The target was the CBM20 domain of rat starch-binding domain-containing protein 1, a carbohydrate-binding module. The site lay across several of its strands and loops, and the binder was an antibody Fv.

Target sequence: SVKPRQVSIQFKVHYSTSTDVQFIAVTGDHESLGGWNTYIPLHYCKDGLWSHSVFLPADTVVEWKFVLVENKEVTRWEECSNRRLQTGHEDKVVHGWWGI

Starting Fv: VH: QVQLVQSGAEVKKPGSSVKVSCKASGGTSRSYDISWVRQAPGQGLEYLGWIIHIAGIIKYNEKFKGRVTITADKSTSTAYMELSSLRSEDTAVYYCARIDLPVNEHYSYLYWGQGTMVTVSS VL: DVVMTQSPLSLPVTLGQPASISCRSSQSLLSSNGINRLYWFQQRPGQSPRRLIYKASNRASGVPDRFSGSGSGTDFTLKISRVEAEDVGVYYCMQSFQSIETFGQGTKLEIK

All structures were computed, and each verdict on binding came from those modelled interfaces rather than from measurement. Antibody residues are marked HC (heavy chain) or LC (light chain) and numbered sequentially along each chain; unmarked residues belong to the target. Each mutant was made from the best design so far, called the reference.

## Mutant 1

Changing HC aspartate 33 to glutamate, HC alanine 55 to serine and LC arginine 37 to tryptophan was predicted to weaken binding. In the starting design, HC Asp33 had no stable contact, HC Ala55 lay against Phe23, and LC Arg37 formed a salt bridge with Glu73 and a hydrogen bond to the Asn71 backbone. The mutant could not be placed reliably, so the cause remained unclear. The starting design stayed the reference.

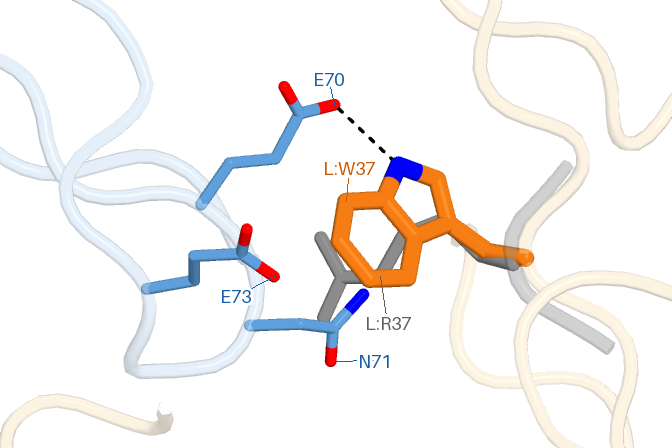
LC arginine 37 to tryptophan, with the old binder overlaid on the new pose, the old side chain gray, the new one orange, and target Glu70, Asn71 and Glu73 blue. The close-ups each come from a single predicted structure, whose polar contacts are dashed; some don't hold up in repeat predictions, and the text doesn't count them.

## Mutant 2

With HC isoleucine 54 to phenylalanine and HC proline 102 to arginine, predicted affinity decreased sharply, and both changes were dropped. HC Ile54 had nestled among Pro41, Leu42, His43 and His52, while HC Pro102 rested on Thr38. Larger side chains may have crowded these surfaces, but no dependable model of the complex emerged to show this.

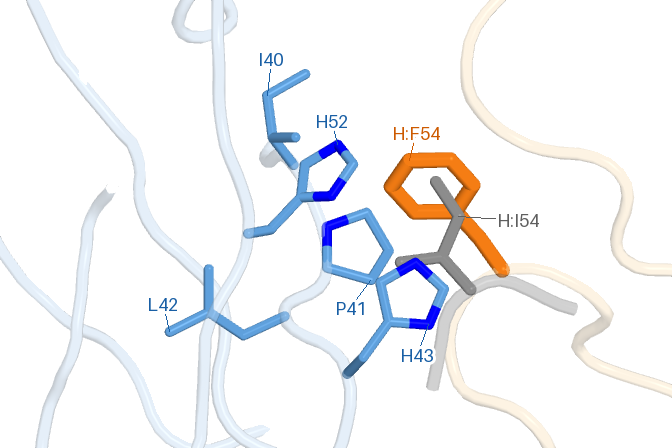
HC isoleucine 54 to phenylalanine, beside target Pro41, Leu42, His43 and His52.

## Mutant 3

Together, HC alanine 55 to serine, HC glutamate 105 to serine and LC glutamate 101 to serine were predicted to strengthen binding, giving a new reference. The antibody shifted on the target. HC Ser55, in CDR-H2, exchanged the alanine's Phe23 contact for packing against Pro41 and a hydrogen bond to its backbone. HC Ser105 settled against Glu73, which may have repelled the former glutamate.

LC Ser101 gave up a salt bridge to Lys72, but HC Asp33 formed one instead, and HC Ser31 gained a hydrogen bond to the Tyr39 backbone. Amid so much rearrangement, no single change could be credited.

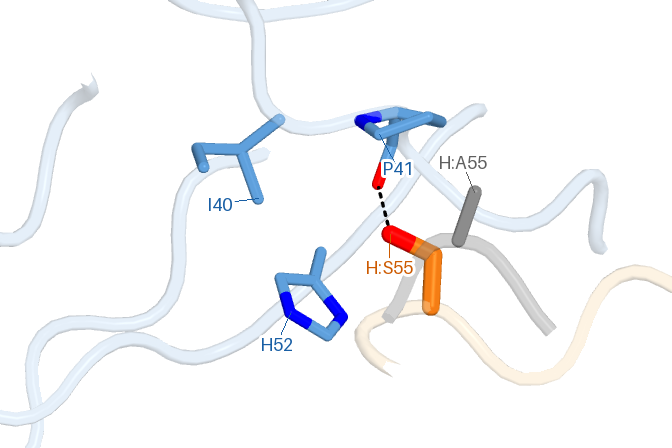
HC alanine 55 to serine near target Ile40, Pro41 and His52, with the old binder overlaid on the new pose.

## Mutant 4

LC asparagine 33 to arginine, paired with LC phenylalanine 97 to isoleucine, was predicted to be slightly helpful, and both were kept. In CDR-L1, the asparagine had only grazed Thr75, whereas the longer arginine lay against it and hydrogen-bonded to its backbone. The like charge of nearby Arg76 may have limited the benefit. LC Ile97 preserved a main-chain hydrogen bond to Asn71, and LC Ser32 gained a bond to Glu70.

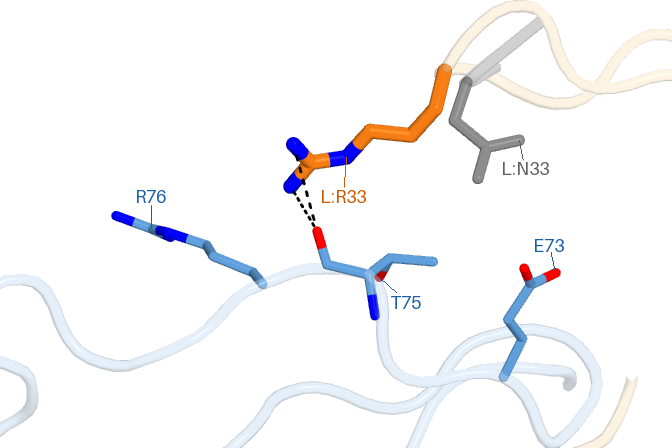
LC asparagine 33 to arginine, with target Glu73, Thr75 and Arg76.

## Mutant 5

The combination of HC serine 29 to glutamine, HC tryptophan 50 to glutamate and HC asparagine 104 to arginine was predicted to be very harmful and was discarded. HC Trp50 had packed against Lys72, while HC Ser29 and HC Asn104 merely brushed Thr38 and Glu73, respectively. Losing the aromatic surface beside the lysine was a plausible cause, although the mutant's placement was too uncertain to tell.

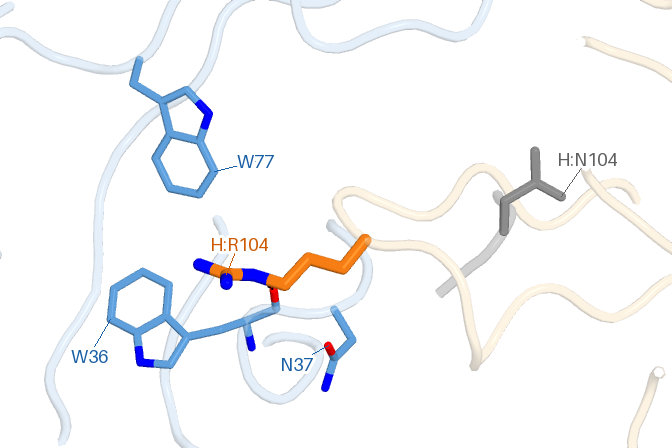
HC asparagine 104 to arginine near target Trp36, Asn37 and Trp77, with the old binder overlaid on the new pose.

## Mutant 6

After HC arginine 30 to isoleucine and HC serine 108 to threonine, predicted affinity increased, and this mutant became the reference. The CDR-H1 arginine had contacted Thr38 and hydrogen-bonded to the Asn37 backbone. Isoleucine instead lay against Ser32, Gly34 and Ile40, while HC Ile54 also reached Ile40 and HC Val103 met Val74. HC residue 108 had no stable contact in either form, so better nonpolar packing around Ile40 seemed the likelier explanation.

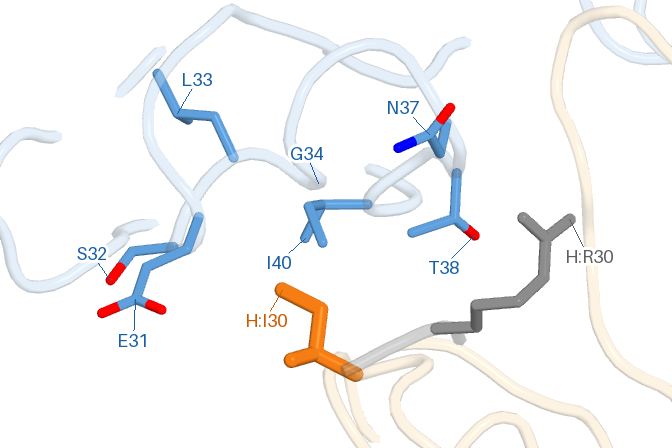
HC arginine 30 to isoleucine, among target Ser32, Gly34, Asn37, Thr38 and Ile40.

## Mutant 7

Changing HC serine 29 to glutamine and HC proline 102 to asparagine was predicted to be harmless but no real help, so the reference stood. Both original residues had touched the target only lightly. HC Gln29 now packed against Thr38, and HC Asn102 hydrogen-bonded to the Asn37 backbone, but HC Ser55 lost its main-chain bond to His43. Gains and losses may simply have cancelled.

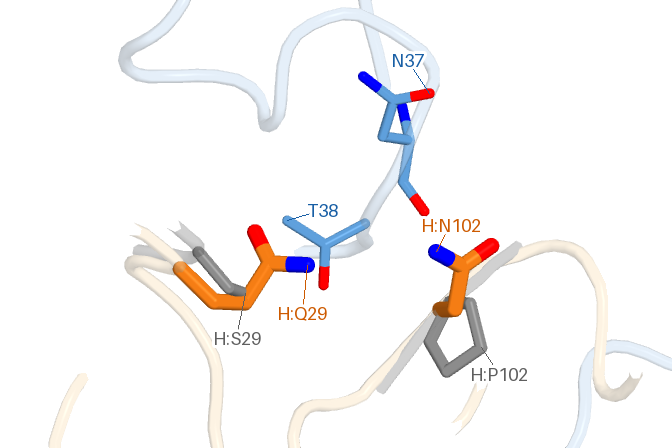
HC proline 102 to asparagine and HC serine 29 to glutamine, beside target Asn37 and Thr38.

## Mutant 8

HC aspartate 33 to glutamate, HC isoleucine 54 to valine and LC arginine 37 to tryptophan were together predicted to strengthen binding slightly, and all were carried forward. HC Glu33 kept the Lys72 salt bridge, and HC Val54 stayed on Ile40. LC Trp37 traded the arginine's salt bridge with Glu73 for a hydrogen bond to Glu70 and broad packing across Glu70, Asn71 and Glu73. New hydrogen bonds also joined HC Leu101 to Tyr39 through their backbones, LC Ser96 to Asn71, and LC Ser99 to Asp20.

The reference now contained every change from mutant 1. Their effect apparently depended on the surrounding sequence, perhaps through the intervening shift in pose.

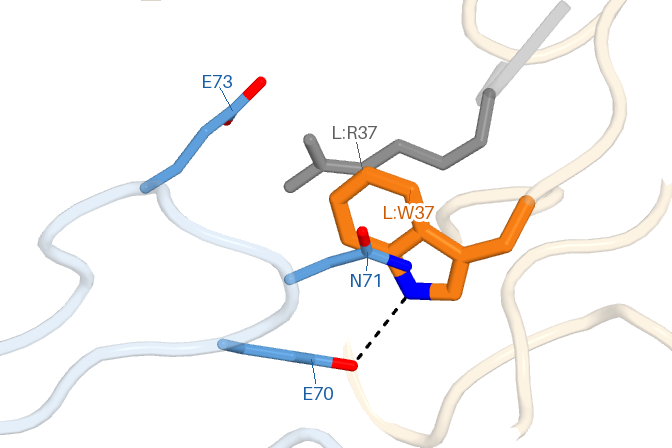
LC arginine 37 to tryptophan, with target Glu70, Asn71 and Glu73.

## Mutant 9

With HC isoleucine 57 to histidine and HC proline 102 to asparagine, predicted affinity decreased, and neither was kept. The histidine retained contact with Pro41 and His43 and added a hydrogen bond to the Leu42 backbone, while the asparagine again bonded to Asn37. However, HC Ser55 lost its bonds to Pro41 and His43, and HC Leu101 its bond to Tyr39. The new hydrogen bonds seemed a poor exchange for the old.

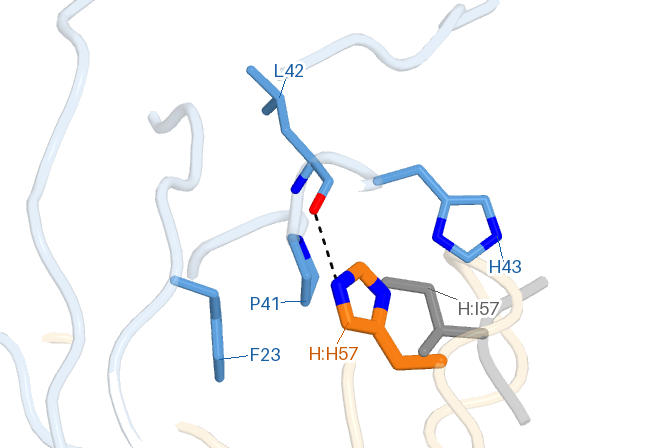
HC isoleucine 57 to histidine, near target Phe23, Pro41, Leu42 and His43.

## Mutant 10

Changing HC serine 55 to threonine while returning LC tryptophan 37 to arginine was predicted to be harmful, leaving the reference unchanged. Threonine touched Pro41 and His52 but lacked serine's hydrogen bond to the Pro41 backbone. Arginine restored the Glu73 salt bridge and bonded to Glu70 and Asn71, yet packed less broadly than tryptophan. Either loss could have contributed.

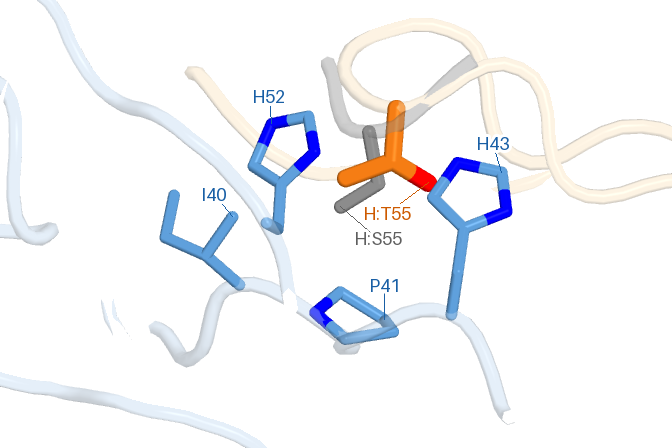
HC serine 55 to threonine, with target Ile40, Pro41, His43 and His52.

## Mutant 11

HC valine 103 to glutamine, LC tryptophan 37 to asparagine and LC serine 96 to leucine were jointly predicted to weaken binding greatly and were rejected. In CDR-H3, HC Val103 had sat among Thr27, Asn37, Thr38, Tyr39, Val74 and Trp77, pairing its backbone with that of Asn37. The longer, polar glutamine left this pocket and only skimmed Lys72 and Glu73. LC Asn37 made no lasting contact, and LC Leu96 lay against Lys72 without serine's bonds to Asn71. Emptying the pocket was probably costly, but its share could not be separated.

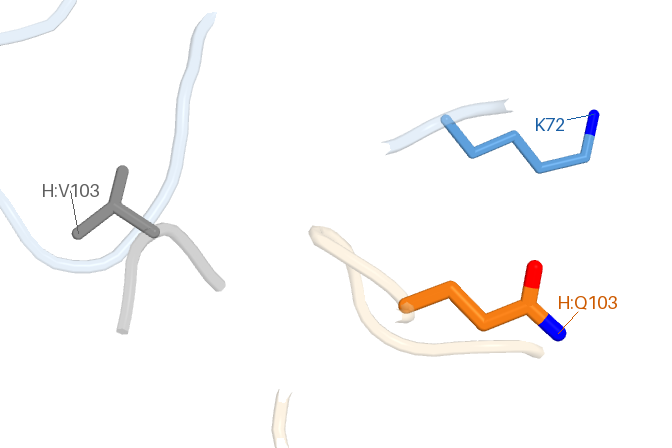
HC valine 103 to glutamine near target Lys72, with the old binder overlaid on the new pose.

## Mutant 12

Following HC serine 55 to asparagine, HC glycine 56 to glutamine and LC serine 99 to tyrosine, predicted affinity decreased steeply, so the reference was retained. HC Asn55 preserved serine's hydrogen bonds, whereas LC Tyr99 rested on Asp20 without bonding to it. HC Gln56 had no stable contact and may have strained a loop suited to glycine. The loss of the Asp20 bonds, and of the bond from HC Leu101 to Tyr39, offered a partial explanation.

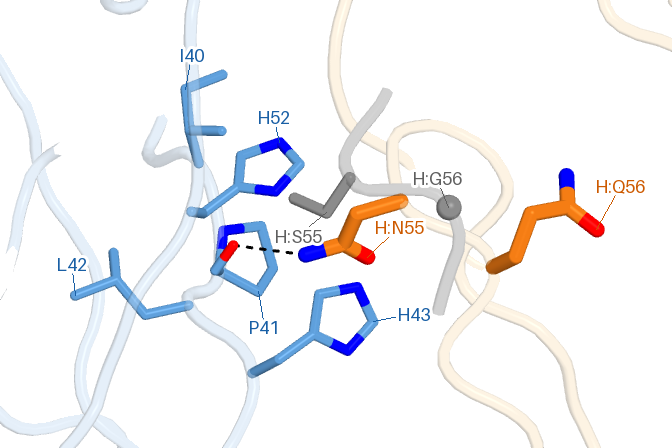
HC serine 55 to asparagine and HC glycine 56 to glutamine, beside target Pro41, His43 and His52.

## Mutant 13

Combining HC isoleucine 30 to threonine, HC serine 55 to threonine and LC isoleucine 97 to valine was predicted to weaken binding, and none was adopted. The smaller, more polar HC Thr30 lost isoleucine's close packing on Ser32 and Ile40, while LC residue 97 remained peripheral. HC Thr55 again lacked the Pro41 hydrogen bond, suggesting that its extra methyl group misdirected the hydroxyl, though this change was never tested alone.

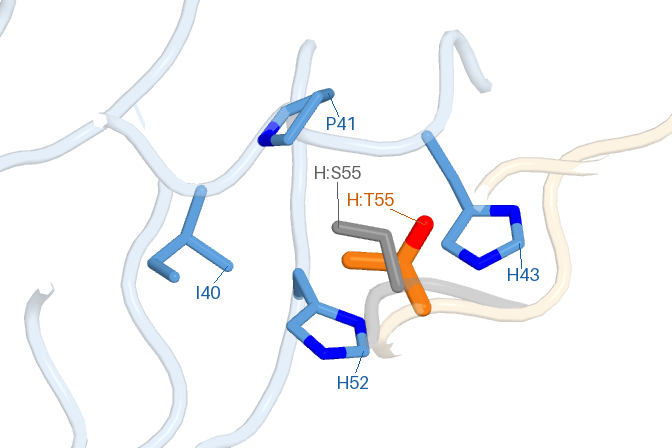
HC serine 55 to threonine, near target Ile40, Pro41, His43 and His52.

## Mutant 14

HC isoleucine 99 to glutamate, with HC histidine 106 to serine, was predicted to be slightly helpful, and both were kept. Where isoleucine had simply packed against Lys72, glutamate formed a salt bridge, joining HC Glu33 at that positive charge. HC residue 106 had no stable contact before or after, so the added charge pair was the more likely source of the gain.

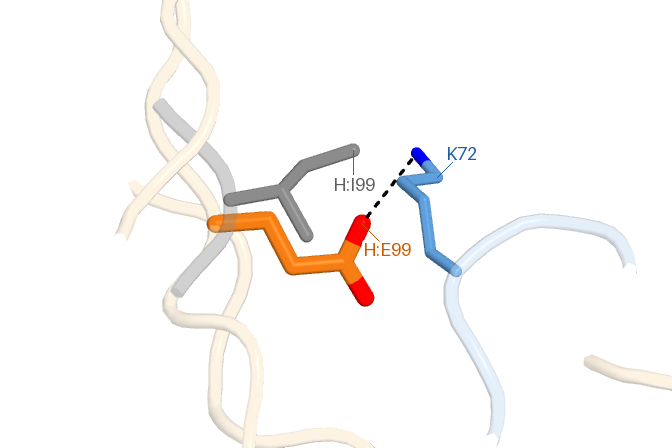
HC isoleucine 99 to glutamate, beside target Lys72.

## What the predictions favored

Mutant 14 was the best design overall, with predicted binding far stronger than at the start.

Final Fv: VH: QVQLVQSGAEVKKPGSSVKVSCKASGGTSISYEISWVRQAPGQGLEYLGWIIHVSGIIKYNEKFKGRVTITADKSTSTAYMELSSLRSEDTAVYYCAREDLPVNSSYTYLYWGQGTMVTVSS VL: DVVMTQSPLSLPVTLGQPASISCRSSQSLLSSRGINWLYWFQQRPGQSPRRLIYKASNRASGVPDRFSGSGSGTDFTLKISRVEAEDVGVYYCMQSIQSISTFGQGTKLEIK

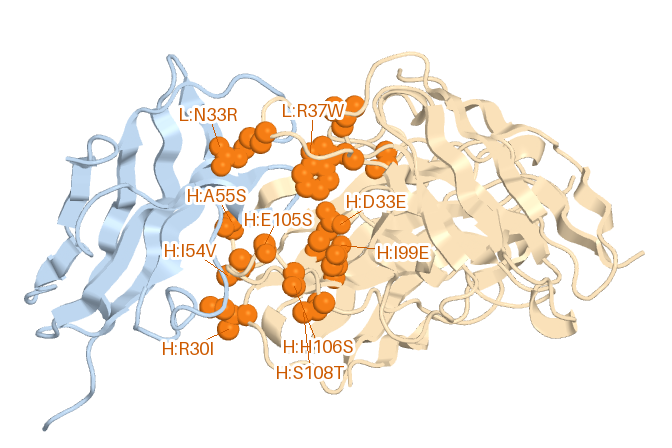
The final complex, with the target pale blue, the binder pale orange and side chains that differ from the start as orange spheres.

Along the target stretch from Asn37 to His43, the predictions favored aliphatic packing supported by backbone hydrogen bonds. HC Val103 filled the pocket by Tyr39 and Trp77, HC Leu101 lay on Tyr39, HC Ile30 and HC Val54 covered Ile40, and HC Ile57 met Pro41 and His43. The small, polar HC Ser31 and HC Ser55 bonded to the target backbone.

Around Lys72, the models favored acidic side chains at HC 33 and HC 99, with tryptophan at LC 37 against Glu70 and Asn71 and arginine at LC 33 reaching Thr75, although these gains were slight. Serines at LC 96 and LC 99 supplied hydrogen bonds to Asn71 and Asp20.

The predictions disfavored mutants with bulkier residues at HC 54 to 56, LC 96 or LC 99, or polar replacements at HC 30, 50, 57 or 103. Because changes always came in groups, these preferences remained inferences, tied to the sequence and pose in which they arose.